What makes a better predicted nanobody against an SCP2 domain-containing protein

The surface this nanobody covers, on an SCP2 domain-containing protein from Pseudomonadota, is largely helical, with a stretch of strand and a few loop residues. It mixes leucines and aromatic side chains with glutamines and charged groups.

Target sequence: MTPPDRFARLPRLLAADADLMRRGHWLTVECRIDIGAEPFFLSISAGAIANLDRGLRLMRSTAFTFRAAEEAWARYWEPIPKPGWHDLFALTKRGAASMEGDLRPLLQNLQYFKDLLALPRLAQGA

Starting nanobody: EVQLVESGGGLVQAGGSLRLFCAASGFTVSDYTISWLRQAPGKRREWVALIDPDGDTFYADSVKDRFTISRDNAKNTVSLQMNSLKPEDTAIYFCARFDYDADDDYAPAPIYWGQGTQVTVSS

Co-folded model of the target and the binder:
Amino acid sequence: MTPPDRFARLPRLLAADADLMRRGHWLTVECRIDIGAEPFFLSISAGAIANLDRGLRLMRSTAFTFRAAEEAWARYWEPIPKPGWHDLFALTKRGAASMEGDLRPLLQNLQYFKDLLALPRLAQGA
Amino acid sequence: EVQLVESGGGLVQAGGSLRLFCAASGFTVSDYTISWLRQAPGKRREWVALIDPDGDTFYADSVKDRFTISRDNAKNTVSLQMNSLKPEDTAIYFCARFDYDADDDYAPAPIYWGQGTQVTVSS
């Protein structure tokens, strides 16, 4: 299963995690997550995923973008990632990921996003 | 009382440099994530750079390799060195402290803001 295909399962993975949804209950945000060349537009409403659109959407307004190459996401989503590939800021520190835009929602809800974006570790094979 | 006061803003020609300072009082800057954000007229406030308690630094792609965030613990300040300035860097620049609460996973981290300092880059 490719990294974009694993990420596409995120709404089902989050729906199975009621505690994580409750932890994000104050968060409503539109953001963009790039898995290599494939952008995903993620709509979070009160901690749940309201929508996940795969593919470029011109003129789509989002608060922030977090992006990394497919290979970086593949290493991050290993069931037990190696040191340096295990955390979003570890990816950013090593130059494997980048961030831009209005990061306030990300920084104010940092652990929620770390746990959310790690959920694809639970998705194995098709 | 927690206070953040920005200084160092002004008018500068494109290609020039400017250094911003964020003076903190009521807390120790090395205990918190300190961020620079900026807001141009009619646009969203956007993140520029941050320095975390461990001293690790992170930059938005639009400023990477041109801007440098640093911390002076003896003066309790954070600074932003801005080189190769462009007209699109024109904005009010804000220093902000983000409070992470390890015991409250159900609330967003509070933000403490400075009043901002204007940077204007002329072509």
């Amino acid at each position: 299963m490719t990294p974009p295909d694993r990420f596409a399962r995120l709404p089902r993975l989050l729906a199975a995690d009621a505690d994580l949804m409750r932890r994000g209950h104050w968060l409503t945000v539109e953001c963009r997550i790039d898995i290599g060349a494939e952008p995903f537009f993620l709509s979070i409403s009160a901690g749940a995923i309201a929508n996940l659109d795969r593919g470029l959407r011109l003129m789509r307004s989002t608060a922030f973008t977090f992006r990394a190459a497919e290979e970086a996401w593949a290493r991050y989503w290993e069931p037990i990632p190696k040191p340096g590939w295990h955390d979003l800021f570890a990816l950013t520190k090593r130059g494997a990921a980048s961030m831009e835009g209005d990061l306030r929602p990300l920084l104010q809800n940092l652990q929620y996003f770390k746990d959310l974006l790690a959920l694809p570790r639970l998705a194995q094979g098709a | 009382e927690v206070q953040l006061v920005e200084s160092g803003g002004g008018l500068v020609q494109a290609g020039g440099s400017l250094r911003l300072f964020c003076a903190a009082s009521g807390f120790t800057v090395s205990d918190y994530t300190i961020s620079w954000l900026r807001q141009a007229p009619g646009k969203r406030r956007e993140w520029v750079a941050l320095i975390d308690p461990d001293g690790d630094t992170f930059y938005a792609d639009s400023v990477k390799d041109r801007f440098t965030i640093s911390r002076d613990n003896a003066k309790n300040t954070v600074s932003l060195q801005m080189n190769s300035l462009k007209p699109e860097d024109t904005a009010i620049y804000f220093c902000a402290r983000f409070d992470y609460d390890a015991d409250d996973d159900y609330a967003p981290a509070p933000i403490y803001w400075g009043q901002g300092t204007q940077v204007t880059v002329s072509s």

Numbering runs sequentially along each chain and follows no antibody scheme. All structures and outcomes here are computed, and none has been checked by experiment. Each variant is made from the working design, meaning the best so far, and compared with it.

1. With valine in place of Tyr100 in CDR3, predicted binding is improved. The tyrosine lies against target Leu107 and Leu110 and hydrogen-bonds to the Leu107 backbone. Valine gives up that bond but still touches both leucines, so a compact hydrophobic group seems sufficient here. The gain comes despite a lost salt bridge between binder Asp61 and target Arg67, and the contacts do not fully explain it. Val100 is kept.

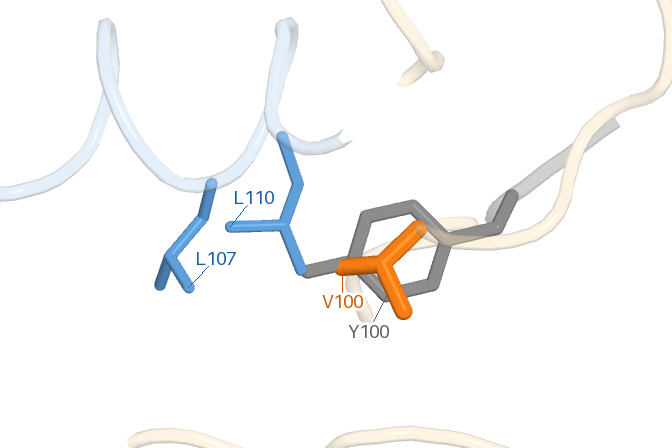
Valine in place of Tyr100 beside target Leu107 and Leu110, with the old side chain gray, the new one orange and target residues blue. In every panel, a dashed line is a polar contact in that particular model; the text goes by what most predictions agree on, which may be fewer bonds.

2. Leucine in place of Thr33 in CDR1 is predicted to boost binding. Threonine has no steady partner, whereas the longer leucine reaches target Leu107, which binder Val100 now stops touching. The benefit probably comes from covering that hydrophobic side chain from CDR1. Leu33 joins the working design.

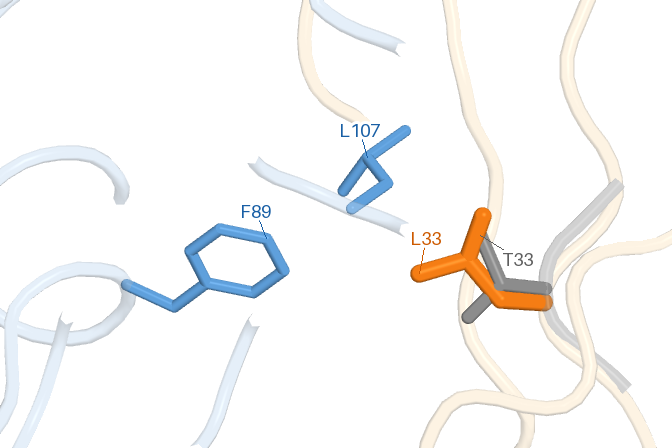
Leucine in place of Thr33, with target Phe89 and Leu107.

3. With alanine in place of Phe98 and threonine in place of Ala109, both in CDR3, predicted affinity falls sharply. In the working design, Phe98 rests against target Arg104, Leu107 and Gln108, and the Ala109 backbone hydrogen-bonds to that same glutamine. The variant cannot be placed reliably on the target, so its contacts are unknown. Losing the ring is a plausible cause, but the swaps cannot be separated, and both are dropped.

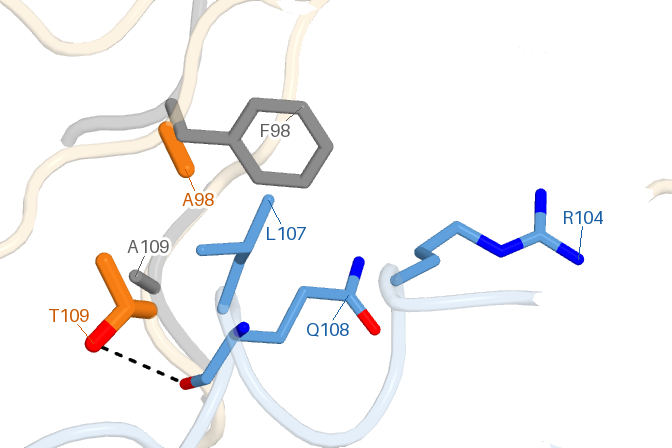
Alanine in place of Phe98 and threonine in place of Ala109, with target Arg104, Leu107 and Gln108.

4. Valine in place of Pro108 and leucine in place of Ile111, both in CDR3, make a much poorer predicted binder. Valine retains the proline's contact with target Trp26, while leucine keeps the isoleucine's contact with target Gln108 but loses Arg104. Binder Ala109 also loses its backbone pairing with target Gln108, and binder Tyr106 loses its hydrogen bond to target Asp19 and its packing against Arg23. Together the swaps may distort the loop. Neither is kept.

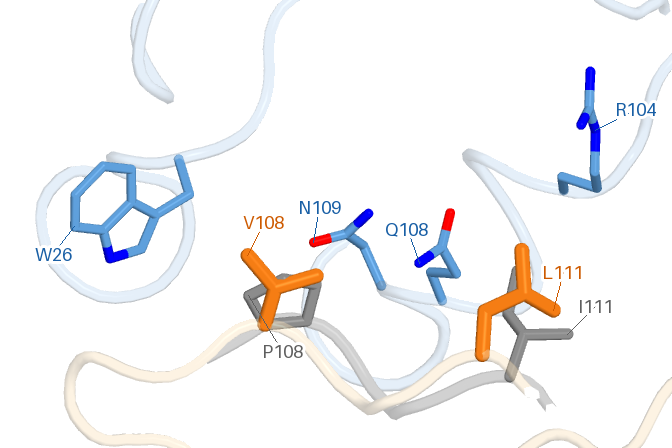
Valine in place of Pro108 and leucine in place of Ile111, with target Trp26, Arg104, Gln108 and Asn109.

5. Tyrosine in place of Phe98 greatly reduces predicted binding. The ring still meets target Arg104, Leu107 and Gln108, but the nanobody shifts, and packing is lost between binder Arg45 and target Arg104 and between binder Val100 and target Leu110. The only addition is a hydroxyl, which suggests that the site lacks either room or a polar partner for it. Phe98 stays.

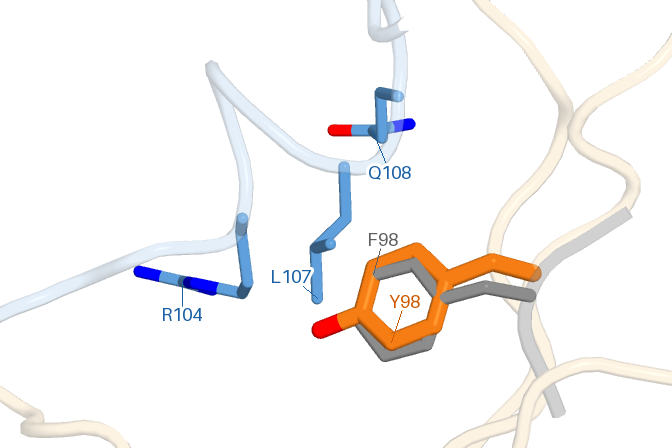
Tyrosine in place of Phe98, with target Arg104, Leu107 and Gln108.

6. Arginine in place of Phe58 in CDR2 leaves predicted binding about unchanged. Phenylalanine sits against target Phe89, Thr92 and Lys93 on a helix. Arginine lies along Thr92 and Lys93, reaches target Met99, and hydrogen-bonds to Thr92 and the Phe89 backbone. These polar contacts may just offset the lost ring packing and a lost bond from binder Tyr106 to target Asp19. The working design retains Phe58.

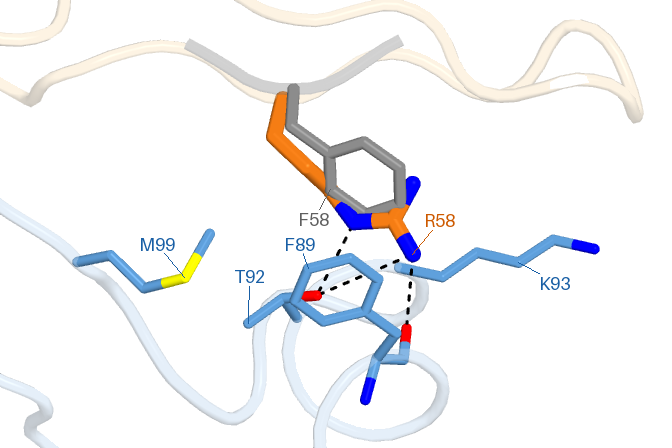
Arginine in place of Phe58, with target Phe89, Thr92, Lys93 and Met99.

7. With serine in place of Pro108, predicted affinity falls. Serine gains a hydrogen bond to target Asn109 but abandons target Trp26, and binder Tyr106 again loses its bond to target Asp19. Proline rings sit well against aromatic faces and stiffen loops, and the new polar contact apparently cannot compensate. The proline remains.

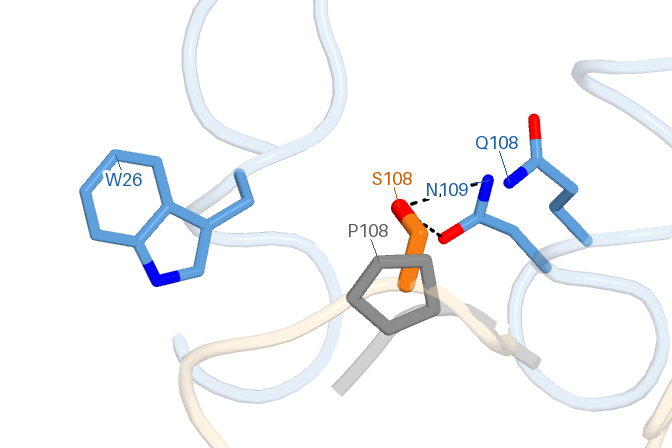
Serine in place of Pro108, with target Trp26, Gln108 and Asn109.

8. Proline in place of Asp105 and arginine in place of Pro110, both in CDR3, give a better predicted binder. The aspartate only grazes target Arg23, while the new proline rests on target Gln111. Pro110 brushes target Gln108, and its replacement has no steady partner. Binder Tyr106 trades its bond to target Asp19 for one to Asp115 and settles against target Gln111 and Tyr112. Relocating a proline may reshape the loop favorably, though neither swap can be credited alone. Both are carried forward.

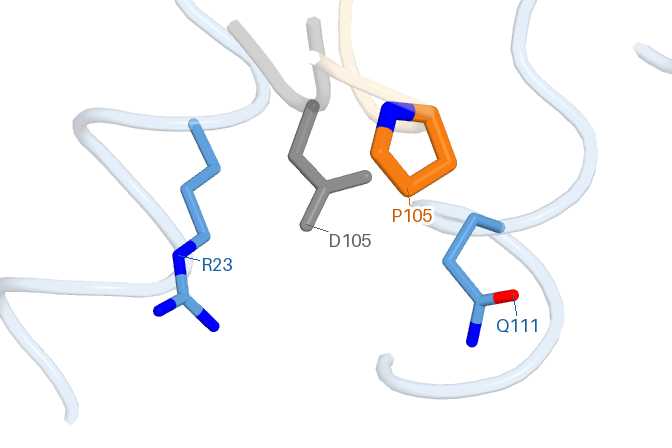
Proline in place of Asp105, with target Arg23 and Gln111.

9. Valine in place of Phe98 is predicted to diminish binding severely. The smaller side chain still touches target Leu107 but no longer reaches Arg104 or Gln108. Taken with the tyrosine result, this suggests that the position needs both the span of a ring and a nonpolar tip. The swap is discarded.

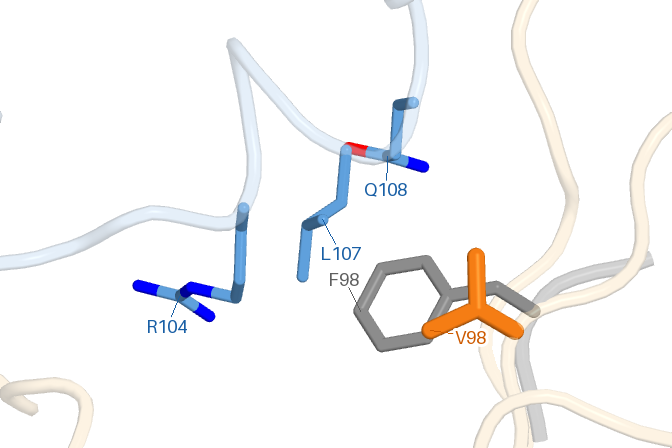
Valine in place of Phe98, with target Arg104, Leu107 and Gln108.

10. With glutamine in place of Tyr106 and tyrosine in place of Ala109, predicted binding is greatly reduced. Before the swaps, Tyr106 spans target Arg23, Gln111, Tyr112 and Asp115, and Ala109 sits close against target Gln108. Afterwards no dependable arrangement of the complex emerges. Removing a ring at one site or crowding the other could be responsible, and neither swap is retained.

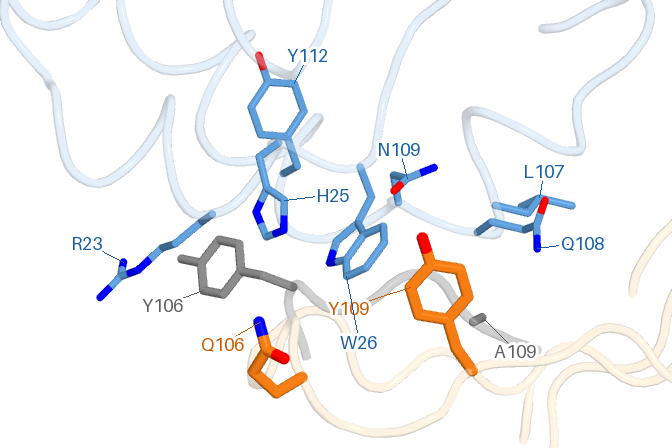
Glutamine in place of Tyr106 and tyrosine in place of Ala109, laid onto the earlier design's pose, with target residues including Arg23, Trp26, Gln108 and Tyr112.

11. Tryptophan in place of Phe58 and asparagine in place of Ala109 lower predicted affinity steeply. Tryptophan keeps the contacts with target Phe89, Thr92 and Lys93 and adds hydrogen bonds there, while asparagine adds bonds to the backbone of target Leu107 and Gln108. However, binder Leu50 parts from target Leu107, binder Phe98 from target Gln108, and binder Tyr106 from target Gln111. The extra bonds seem to cost more valuable packing, though which swap is responsible is unclear. Both are dropped.

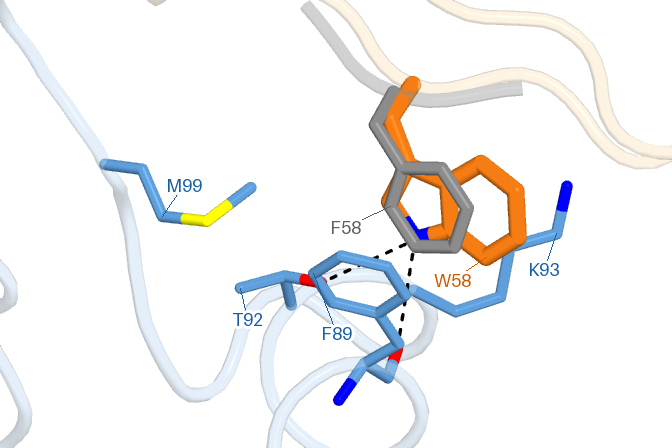
Tryptophan in place of Phe58, with target Phe89, Thr92, Lys93 and Met99.

12. Glutamate in place of Leu33 makes a poorer predicted binder. Leucine by now only skims target Leu107, and glutamate finds no lasting contact. A carboxylate probably suits this hydrophobic neighborhood badly. In the framework, binder Asp61 and Ser62 gain backbone hydrogen bonds to target Glu100, but binder Glu46 also comes near that like charge. Leu33 stays.

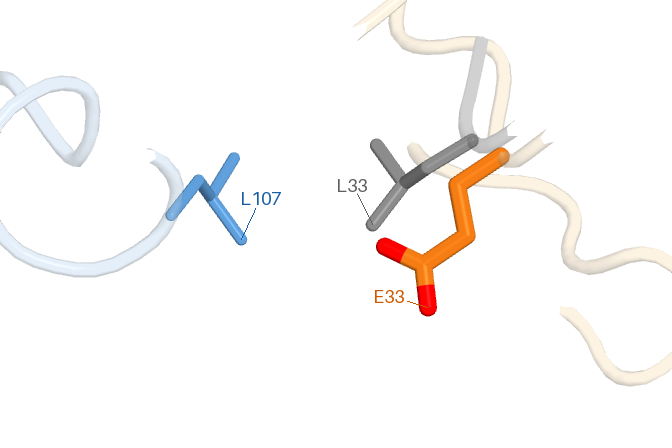
Glutamate in place of Leu33, with target Leu107.

13. With arginine in place of Pro105, predicted affinity holds roughly steady. The proline's contact with target Gln111 gives way to a salt bridge with target Asp19 and packing against the like-charged Arg23. Binder Tyr106 returns to target Asp19 and Arg22, giving up Gln111, Tyr112 and its bond to Asp115. The loop appears to have alternative arrangements of similar worth. Pro105 is retained.

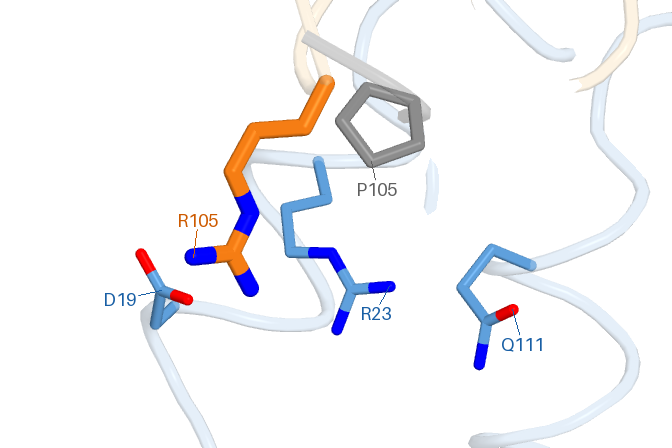
Arginine in place of Pro105, with target Asp19, Arg23 and Gln111.

14. Phenylalanine in place of Leu50 in CDR2, together with histidine in place of Tyr106, reduces predicted binding. Phenylalanine keeps the leucine's contact with target Leu107 and adds Phe89 and Met99. Histidine lies against target Arg22 and Arg23, with a backbone hydrogen bond to Trp26, but lacks the tyrosine's contacts with Gln111, Tyr112 and Asp115. Losing the tyrosine may outweigh the added packing, although neither swap is tested alone. The working design stands.

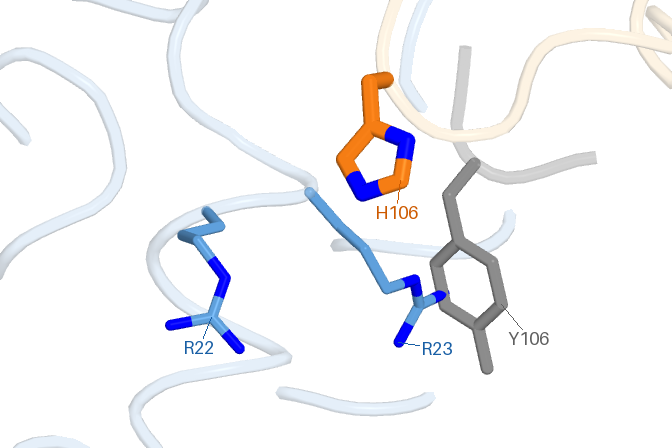
Histidine in place of Tyr106, with the old binder laid onto the new pose beside target Arg22 and Arg23.

15. Isoleucine in place of Asp56 in CDR2 is predicted to diminish binding. Both side chains touch target Lys93, but only aspartate forms a salt bridge with it. No other contact changes, so the missing charge pair is the likely cause. Asp56 is kept.

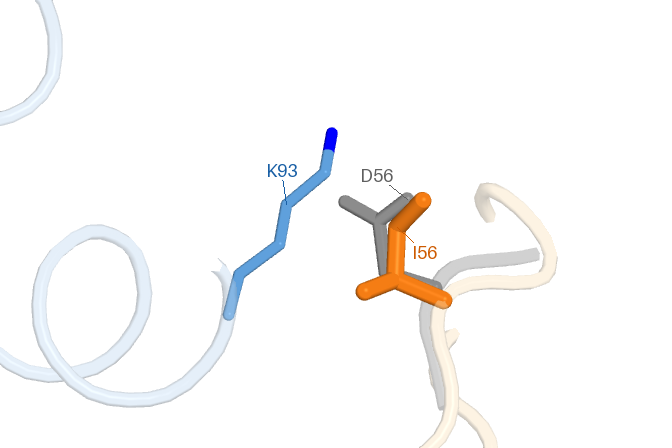
Isoleucine in place of Asp56, with target Lys93.

16. With asparagine in place of Tyr106, predicted affinity falls. Asparagine still touches and hydrogen-bonds to target Arg23, but loses Gln111, Tyr112 and Asp115. The short amide seems unable to bridge this patch as a ring with a hydroxyl does. The swap is not adopted.

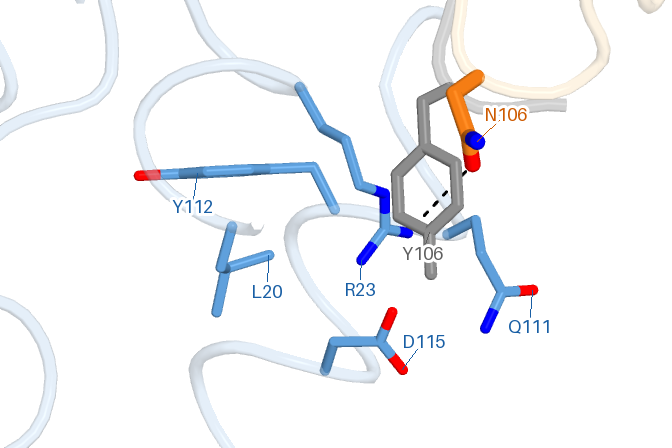
Asparagine in place of Tyr106, with target Leu20, Arg23, Gln111, Tyr112 and Asp115.

The best design overall is variant 8, which carries Leu33, Val100, Pro105 and Arg110. It is a far better predicted binder than the starting nanobody, and its interface is modelled with confidence.

Final sequence: EVQLVESGGGLVQAGGSLRLFCAASGFTVSDYLISWLRQAPGKRREWVALIDPDGDTFYADSVKDRFTISRDNAKNTVSLQMNSLKPEDTAIYFCARFDVDADDPYAPARIYWGQGTQVTVSS

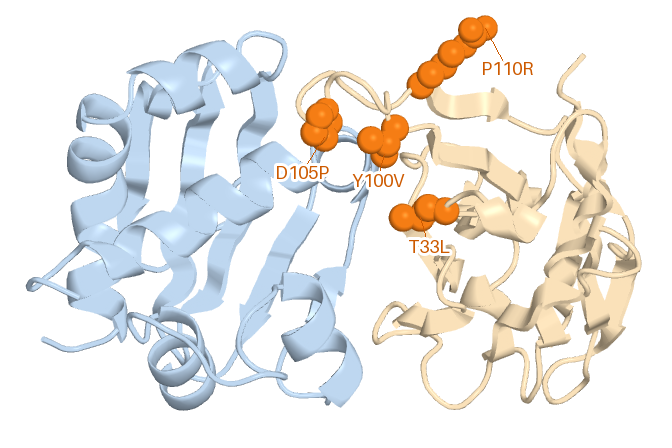
The whole final complex, with the target pale blue, the binder pale orange and the side chains that differ from the start as orange spheres.

Against this target, the predictions favor nonpolar cover for the helix bearing target Arg104, Leu107 and Gln108. That means phenylalanine at binder position 98, with leucine at 33 and valine at 100. They also favor tyrosine at 106 to span target Arg23 and its neighbors, proline at 108 against target Trp26, and aspartate at 56 opposite target Lys93. Binder Ala109 pairs its backbone with target Gln108 and looks best left small, though it is only ever changed alongside another residue. The binder's framework adds Trp47 against target Met99 and Leu103, and Leu37 and Trp113 against target Arg104, but these positions are untested.

Binder positions 58 and 105 are more forgiving, as each accepts arginine with little predicted change. The predictions argue against shrinking binder Phe98 or giving it a hydroxyl, shortening Tyr106, putting an acid at 33 or removing the charge at 56. They also suggest caution about extra hydrogen bonds that come at the expense of existing packing.